# Designing a minibinder for a Fodinicurvata DUF3305 protein

The target is a DUF3305 domain-containing protein from Fodinicurvata.

Target sequence: MISTDVRLPLGVVLEKRESRSRWLDHVWRAVEVLPGAPQRDPLGDWVSLGVFDQGERFHAGTLDLELTRKMTDGYRSNISQRTPSVYVVLRQRSTKGGQAPLYPFHVTVCPLEAEFYAVGGEESVEDVPMPEEVIGFVEDYIRRYHEELPFHKRKRGSKERAEKGSFESSQPERPRRDE

Starting minibinder: MSKREELKDIFILLYLLRGEPLTEEESRMVSEAQVMAFKARRAGDEEFSARFPELLAGMDRLIERIKERKRAEQ

Modelled complex:
């Protein structure tokens, strides 16, 4: 299971903006991921990327997006959406003043994994648009692990790869892609 | 700008509140608000319009309760 072909570093960009909620003066939101960004510890010092329309943006660390075979159905579901997403998982940290009270902990492109974190209550999950480079990375992975041979139309692998009884809930529609 | 964008901020606020020292009642109110926020996020536009005001009212009660407690503790 070791492969550099299954990991892609993603710089996480957080924005400190004035909150739209009347109960909070400022909020930190995930707004973007940057494929191939320099390595940076999310628990270290962040680098300002400048002030944008809604607030100051920071490179708040770089995390590896790691793809696994067990989540491939989730990846396909994600890519089939109108706006494919990268899910940024944020975790609280103790602040000593001025610092954001949360930091990027994990990234995923599997909607079910993101939902697991969101429901668990130990982390906050935000979605950002999936960059085209990430789309290509995920598509190449899916092709590699869903192809038995290109000439077959049968989906023999779905029973061999998925756990029985575990089912993705995000696939009632027909905008699923054909490959 | 949109109410759904405000909902994202509310999720973050509720998450941060879980990390503060809250009373049991306040903790229960946070959990209830999180459930309401989750239901609103999954809802289509018509249902969202009905649910979102209830969430805002719940948030107002929660925050006011916390403020009153902190005021009494000063």
């Amino acid at each position: 299971m070791i492969s550099t072909d299954v990991r892609l570093p993603l710089g996480v960009v957080l924005e400190k903006r004035e909150s739209r909620s009347r109960w909070l003066d400022h909020v930190w939101r995930a707004v973007e991921v940057l494929p191939g960004a320099p390595q940076r510890d999310p628990l270290g010092d962040w680098v300002s990327l400048g002030v944008f329309d809604q607030g100051e943006r920071f490179h708040a660390g770089t995390l590896d997006l790691e793809l696994t075979r067990k989540m491939t159905d989730g990846y396909r579901s994600n890519i089939s959406q109108r706006t494919p997403s990268v899910y940024v998982v944020l975790r609280q940290r103790s602040t000593k003043g001025g610092q954001a009270p949360l930091y990027p902990f994990h990234v995923t492109v599997c909607p079910l994994e993101a939902e697991f974190y969101a429901v668990g209550g130990e982390e906050s999950v935000e979605d950002v648009p999936m960059p085209e480079e990430v789309i290509g990375f995920v598509e190449d992975y899916i092709r590699r692990y869903h192809e038995e041979l290109p000439f077959h139309k049968r989906k023999r692998g779905s029973k061999e790869r998925a756990e029985k009884g575990s089912f993705e809930s995000s696939q009632p529609e027909r905008p699923r892609r054909d490959e | 700008m949109s109410k759904r964008e405000e909902l994202k901020d509310i999720f973050i606020l509720l998450y941060l509140l879980r990390g503060e020292p809250l009373t049991e009642e306040e903790s229960r109110m946070v959990s209830e608000a999180q459930v309401m926020a989750f239901k609103a996020r999954r809802a289509g536009d018509e249902e969202f319009s009905a649910r979102f005001p209830e969430l805002l009212a719940g948030m107002d009660r929660l925050i006011e309760r916390i403020k009153e407690r902190k005021r009494a503790e000063q």

Every structure and outcome here is a computed prediction, and none has been checked by experiment.

## Helices 1 and 3 against the target's strands and loops

What does S2D/Y15F do to the starting design? In binder helix 1, S2 grazes target R20, while Y15 lies against target R91, Q92 and E122 to S124 and hydrogen-bonds to the backbone of Q92 and E122.

The pair is favored by the calculation and becomes the incumbent, the best design so far. D2 still only brushes R20. F15 loses the side-chain hydrogen bonds but keeps its backbone bond to Q92 and reaches target L102, and binder G19 gains a backbone bond to Q92. A nonpolar ring may suit this site, though neither edit is tested alone.

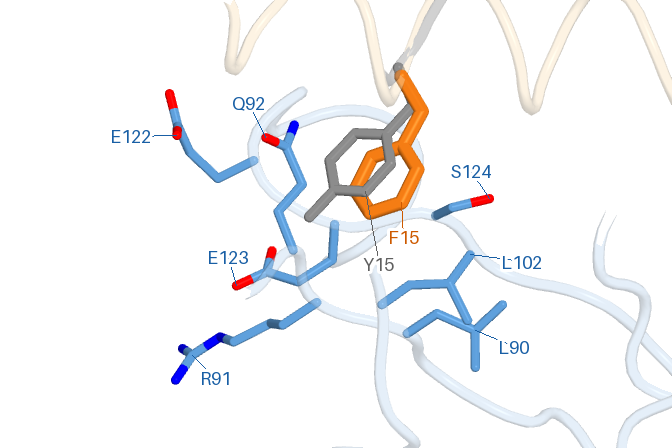
Y15F, with the old side chain gray, the new one orange, and target residues including R91, Q92, L102 and S124 blue. Throughout, dashed lines are the polar contacts of just the one model drawn; the discussion ignores those that don't recur across predictions.

Next, how does I63M fare? Binder I63, in helix 3, rests on target W23.

The design outperforms the incumbent in silico and replaces it. M63 touches the same tryptophan, so the contacts alone do not explain the gain. Perhaps an unbranched, flexible side chain fits the ring more closely.

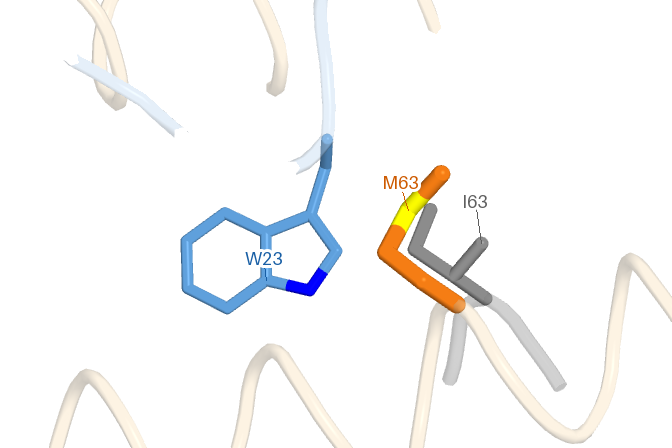
I63M beside target W23.

What follows from E6K/R42K? Binder E6, in helix 1, leans on target R20, and binder R42, in helix 2, has no lasting contact.

This design is predicted to bind much more weakly and is dropped. Neither lysine holds on to the target, and binder D9 loses a salt bridge to target R17. Reversing a charge beside R20 could cause repulsion, but this design cannot separate the edits.

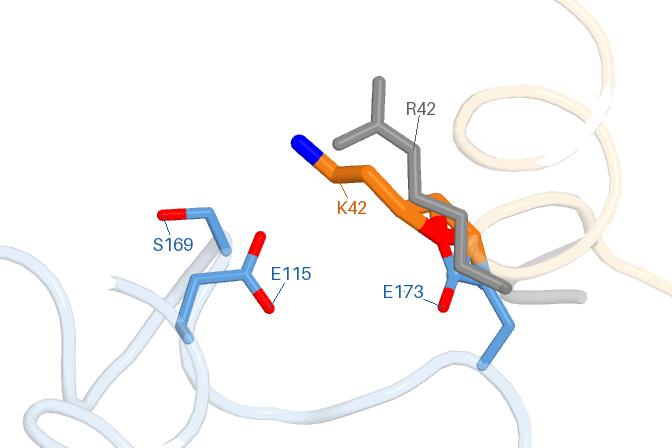
R42K with target E115, S169 and E173.

What about L13E? Binder L13, in helix 1, sits against target W23 and L24.

The calculation strongly disfavors it. E13 hydrogen-bonds to target S19 and S21 and touches L24 and V27, but leaves W23, while binder G19 loses its bond to Q92. The new hydrogen bonds probably cannot repay the cost of putting a charge among nonpolar side chains.

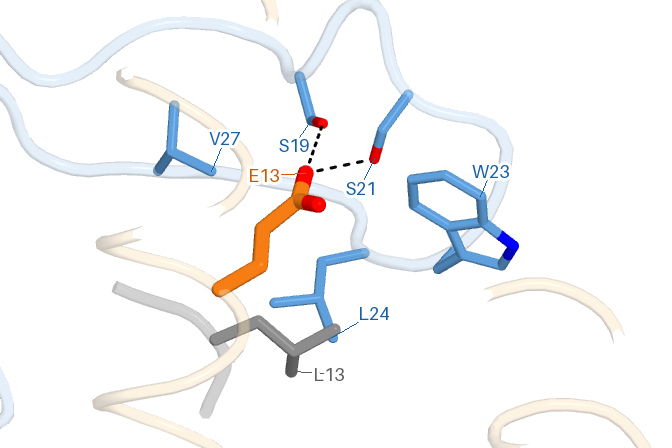
L13E among target S19, S21, W23, L24 and V27.

How does helix 1 respond to E6G/I12W? Binder E6 contacts target R20, and binder I12 contacts target V27.

The pair is predicted to be highly deleterious. W12 spreads over target L24, V27, W28 and L102, but G6 makes no stable contact, binder K8 leaves target R29, and the D9 bridge to target R17 goes. The large ring may displace the helix, or glycine may destabilize it.

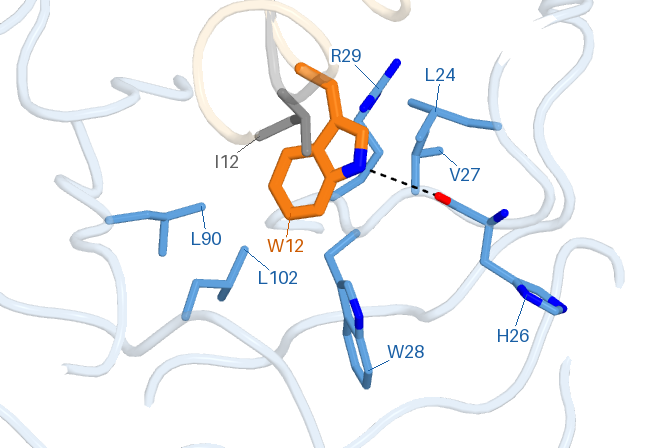
I12W with target L24, V27, W28 and L102.

## The outskirts of helices 2 and 3

Does K39E change anything? Binder K39, in helix 2, has no regular partner on the target.

The edit is predicted to be neutral, so the incumbent stays. E39 finds no partner either. Binder E6 and D9 pick up target S21 and S19 respectively, and D9 loses its bridge to R17, which suggests that this bridge is dispensable.

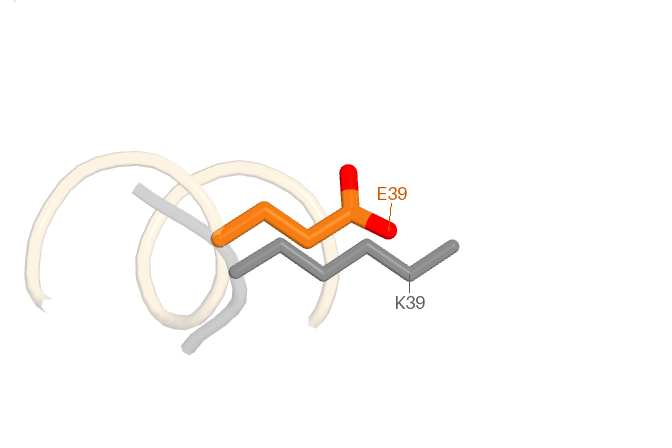
K39E, with no target residue near enough to draw.

And E54A? Binder E54, in helix 3, also lacks a consistent contact.

The calculation sees little difference, and the edit is not kept. A54 stays clear of the target, which likely explains the tolerance. Binder R18 loses a hydrogen bond to the backbone of target G121 at no evident cost.

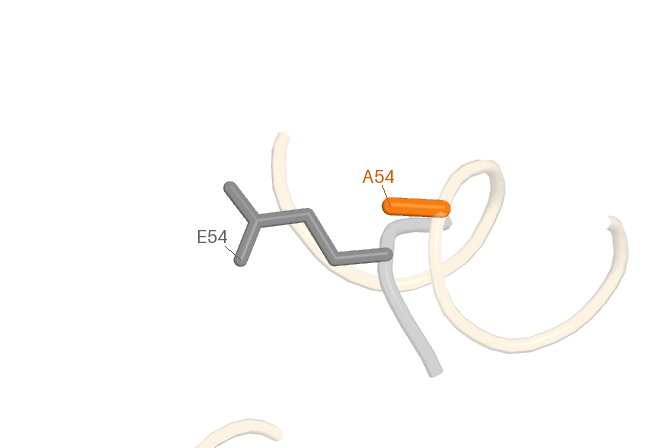
E54A, too far from the target for any of its residues to appear.

What does R42K do by itself? Binder R42 has no settled contact in the incumbent.

It performs about as well in silico and is not adopted. K42 keeps the positive charge and just grazes target E115. This points to E6K as the likely source of the large loss with E6K/R42K.

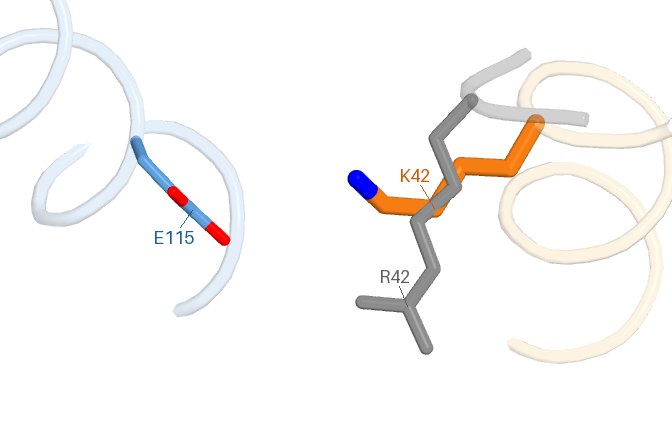
R42K near target E115.

What is the effect of L7V/R41D/D60E, one edit in each helix? Binder L7 and R41 make no sustained contact, whereas binder D60 forms a salt bridge with target R22 and both touches and hydrogen-bonds to W23.

The design underperforms by a wide margin in silico. V7 and D41 gain no contacts, and E60 keeps R22 but loses W23. Binder E6 and K8 also come away from target R20 and R29. Valine's weaker helix preference or the charge reversal at 41 could contribute, but no edit can be singled out.

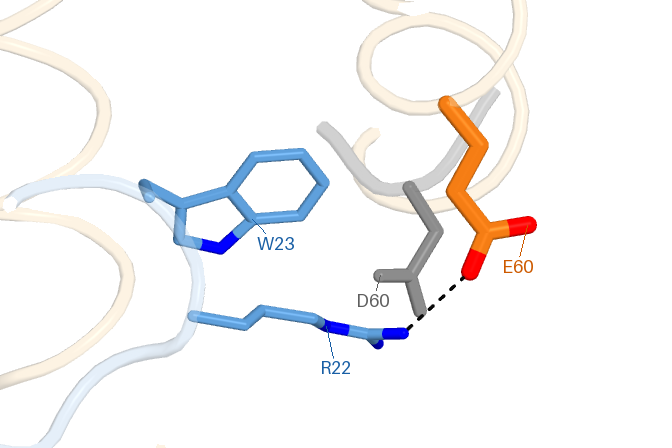
D60E with target R22 and W23.

## Helix 2 and the target helix around V119

How does F38L turn out? Binder F38, in helix 2, has no steady hold on the target.

The edit is predicted to be beneficial, and this design is the new incumbent. L38 settles against target V119, and binder R42 now forms a salt bridge with target E115. Binder D9 trades its bridge to R17 for contact with S19. The smaller nonpolar side chain may let the two helices meet.

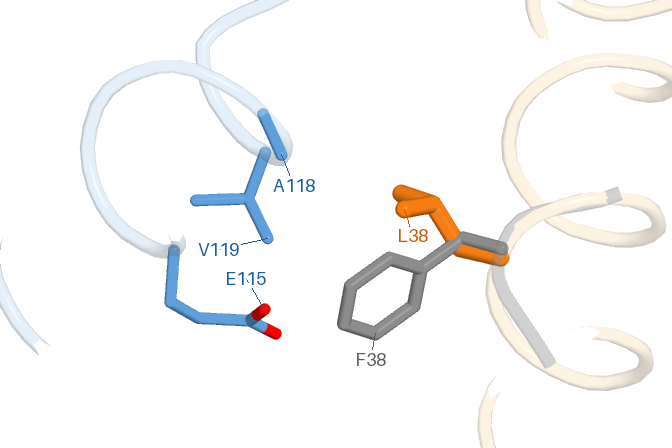
F38L with target E115, A118 and V119.

What happens with R42Y, now that binder R42 pairs with target E115?

Binding is predicted to be weaker, and the edit is discarded. Y42 makes no lasting contact, probably because an uncharged ring cannot replace the attraction to the glutamate.

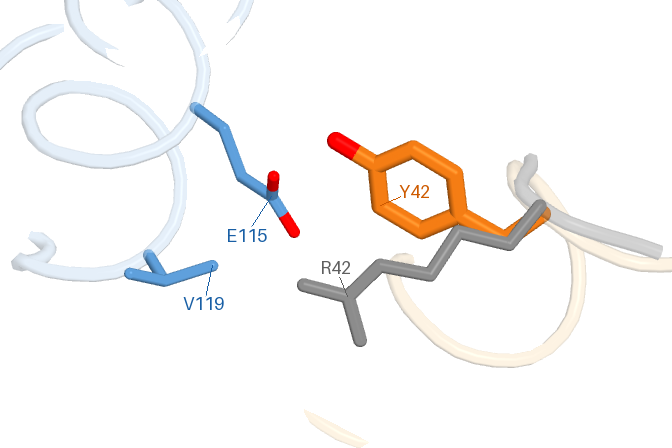
R42Y near target E115 and V119.

## Contacts across the three helices

Where does E5Q/L16F/L56K lead? Binder E5 touches target R20 and forms a salt bridge with R29, binder L16 meets target P101, and binder L56 lies on target W23.

This combination is heavily disfavored by the calculation, which cannot place the binder with confidence. New contacts therefore cannot be read. Removing an acid near R29, adding bulk near P101 and putting a charge beside W23 are all possible causes.

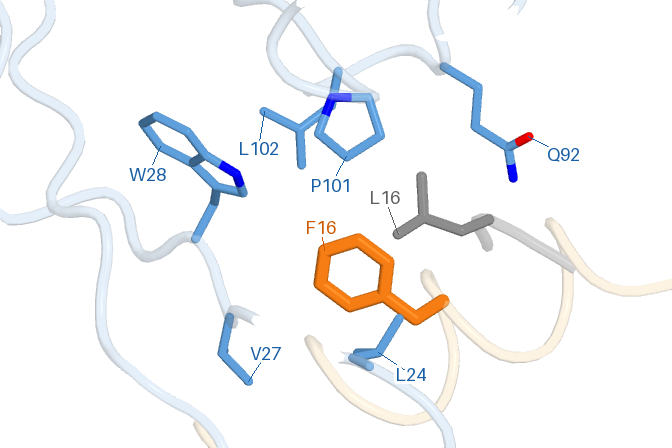
L16F with target L24, Q92, P101 and L102.

Does R42K behave differently when binder R42 has a salt bridge to target E115?

Again the predicted effect is neutral, and the incumbent stands. K42 makes the same bridge. Together with the tyrosine result, this suggests that positive charge matters more here than the exact side chain.

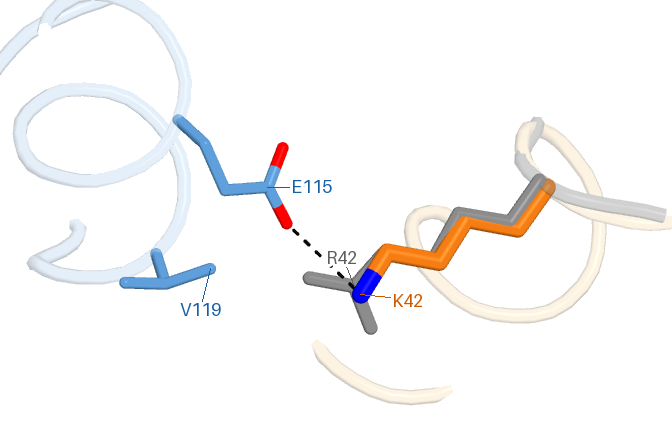
R42K with target E115 and V119.

What comes of E5Y/K8L/R18I in helix 1? Binder E5 contacts target R20 and R29, binder K8 rests against R29 despite their like charges, and binder R18 touches target G121 and hydrogen-bonds to its backbone.

Much weaker binding is predicted, and the binder takes a different pose. Y5 and L8 have no stable contacts, and I18 only skims target Q92. Losing the E5 salt bridge may outweigh any relief of repulsion at 8, although the edits are not separated.

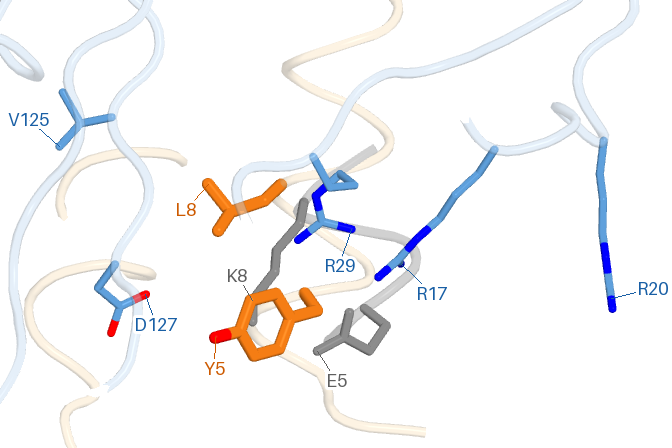
E5Y and K8L near target R17, R20 and R29.

Does M1S matter? Binder M1, in the loop before helix 1, makes no regular target contact.

The calculation is essentially indifferent, and the edit is left behind. S1 is no more engaged, as might be expected at a free chain end.

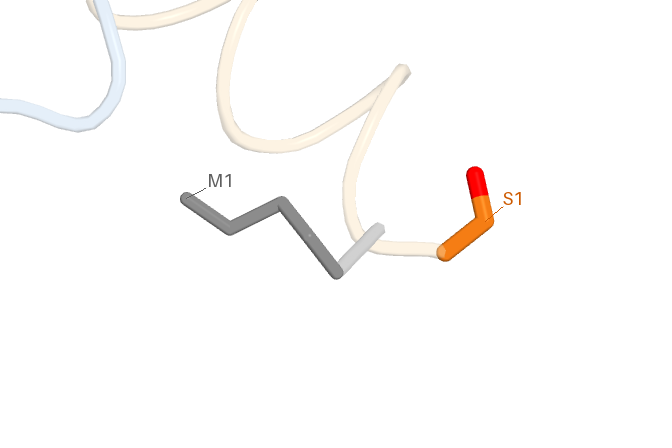
M1S, with the old binder overlaid on the new pose and no target residue close enough to show.

How does F11I/R42K/D60E compare? Binder F11, in helix 1, grazes target S124. Binder R42 pairs with target E115, and binder D60 engages target R22 and W23.

The design is predicted to bind more tightly and takes over as the incumbent. I11 still barely reaches S124, and K42 keeps its bridge. E60 holds R22 and rests on W23 without the hydrogen bond, while binder R18 loses its bond to G121. Since R42K alone is neutral, F11I, D60E or the combination is probably responsible, but the contacts do not show why. D60E is evidently tolerable here, despite the earlier loss with L7V/R41D/D60E.

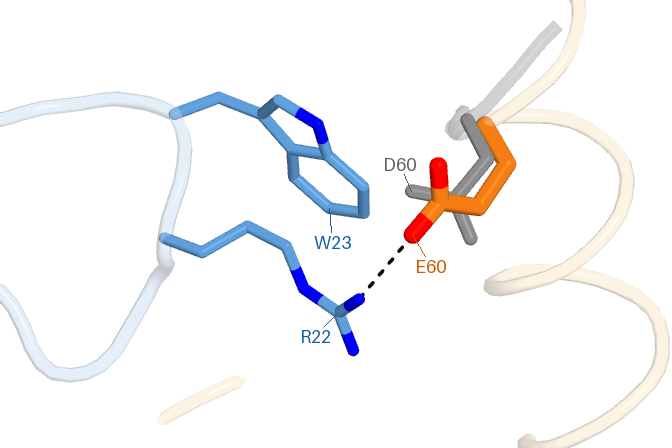
D60E beside target R22 and W23.

What does L16T/G19N/M63W bring? Binder L16 contacts target Q92 and P101, binder G19 brushes Q92, and binder M63 lies on target W23.

In silico, it badly underperforms the incumbent. T16 retains only P101, N19 meets Q92, and W63 touches both R22 and W23. Farther off, binder D2 and E6 lose target R20, and D9 loses its hydrogen bond to S19. Extra bulk at 19 or 63, or reduced nonpolar cover at 16, may shift the binder.

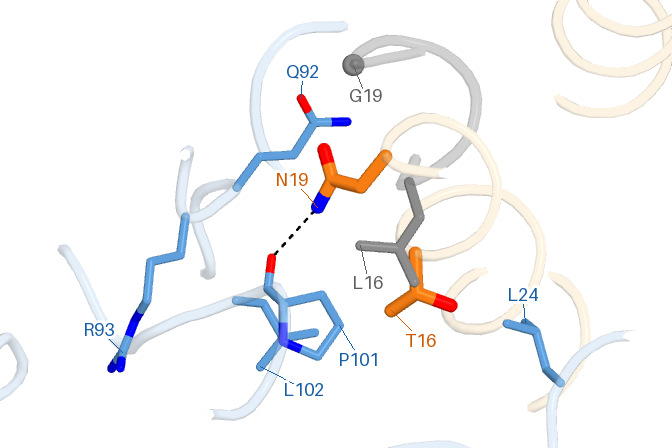
L16T and G19N with target L24, Q92, P101 and L102.

## The whole interface

The best design overall carries S2D/F11I/Y15F/F38L/R42K/D60E/I63M. The calculation favors it far above the start and models its interface with confidence.

Final minibinder: MDKREELKDIIILLFLLRGEPLTEEESRMVSEAQVMALKARKAGDEEFSARFPELLAGMERLMERIKERKRAEQ

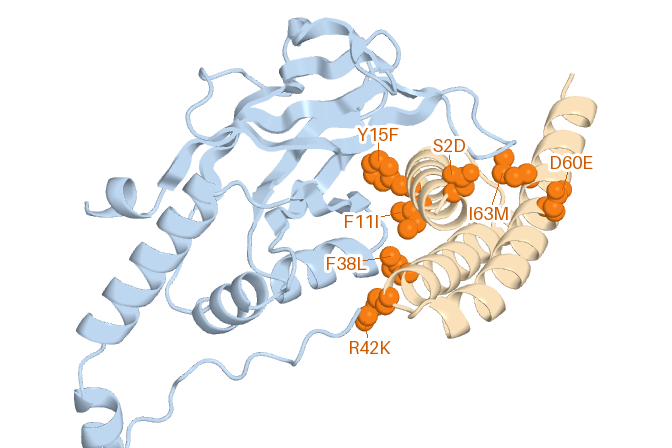
The final complex, with the target pale blue, the binder pale orange, and side chains that differ from the start as orange spheres.

The predictions favor a nonpolar cradle for target W23, built from binder I10, L13, L56, M59 and M63. Methionine is preferred to isoleucine at 63, and glutamate at 13 is costly. Along helix 1, binder I12 covers target V27, L16 meets Q92 and P101, and F15 lies among L90 to Q92, L102 and E122 to S124. On helix 2, leucine is preferred at 38, against target A118 and V119, and binder R41 hydrogen-bonds to the backbone of target V125.

Around these patches, the predictions favor complementary charges. Binder D2, E5, E6 and D9 face target R17, R20 and R29, binder E60 pairs with target R22, and either arginine or lysine at 42 pairs with target E115. Binder positions 1, 39 and 54 tolerate the edits tried.

The calculations argue against putting charge into the nonpolar patch, removing the positive charge at 42, or giving up the acids at 5 and 6. They also caution against larger rings at 12, 16 and 63, although those edits, like the ones at 5 and 6, are seen only in combinations.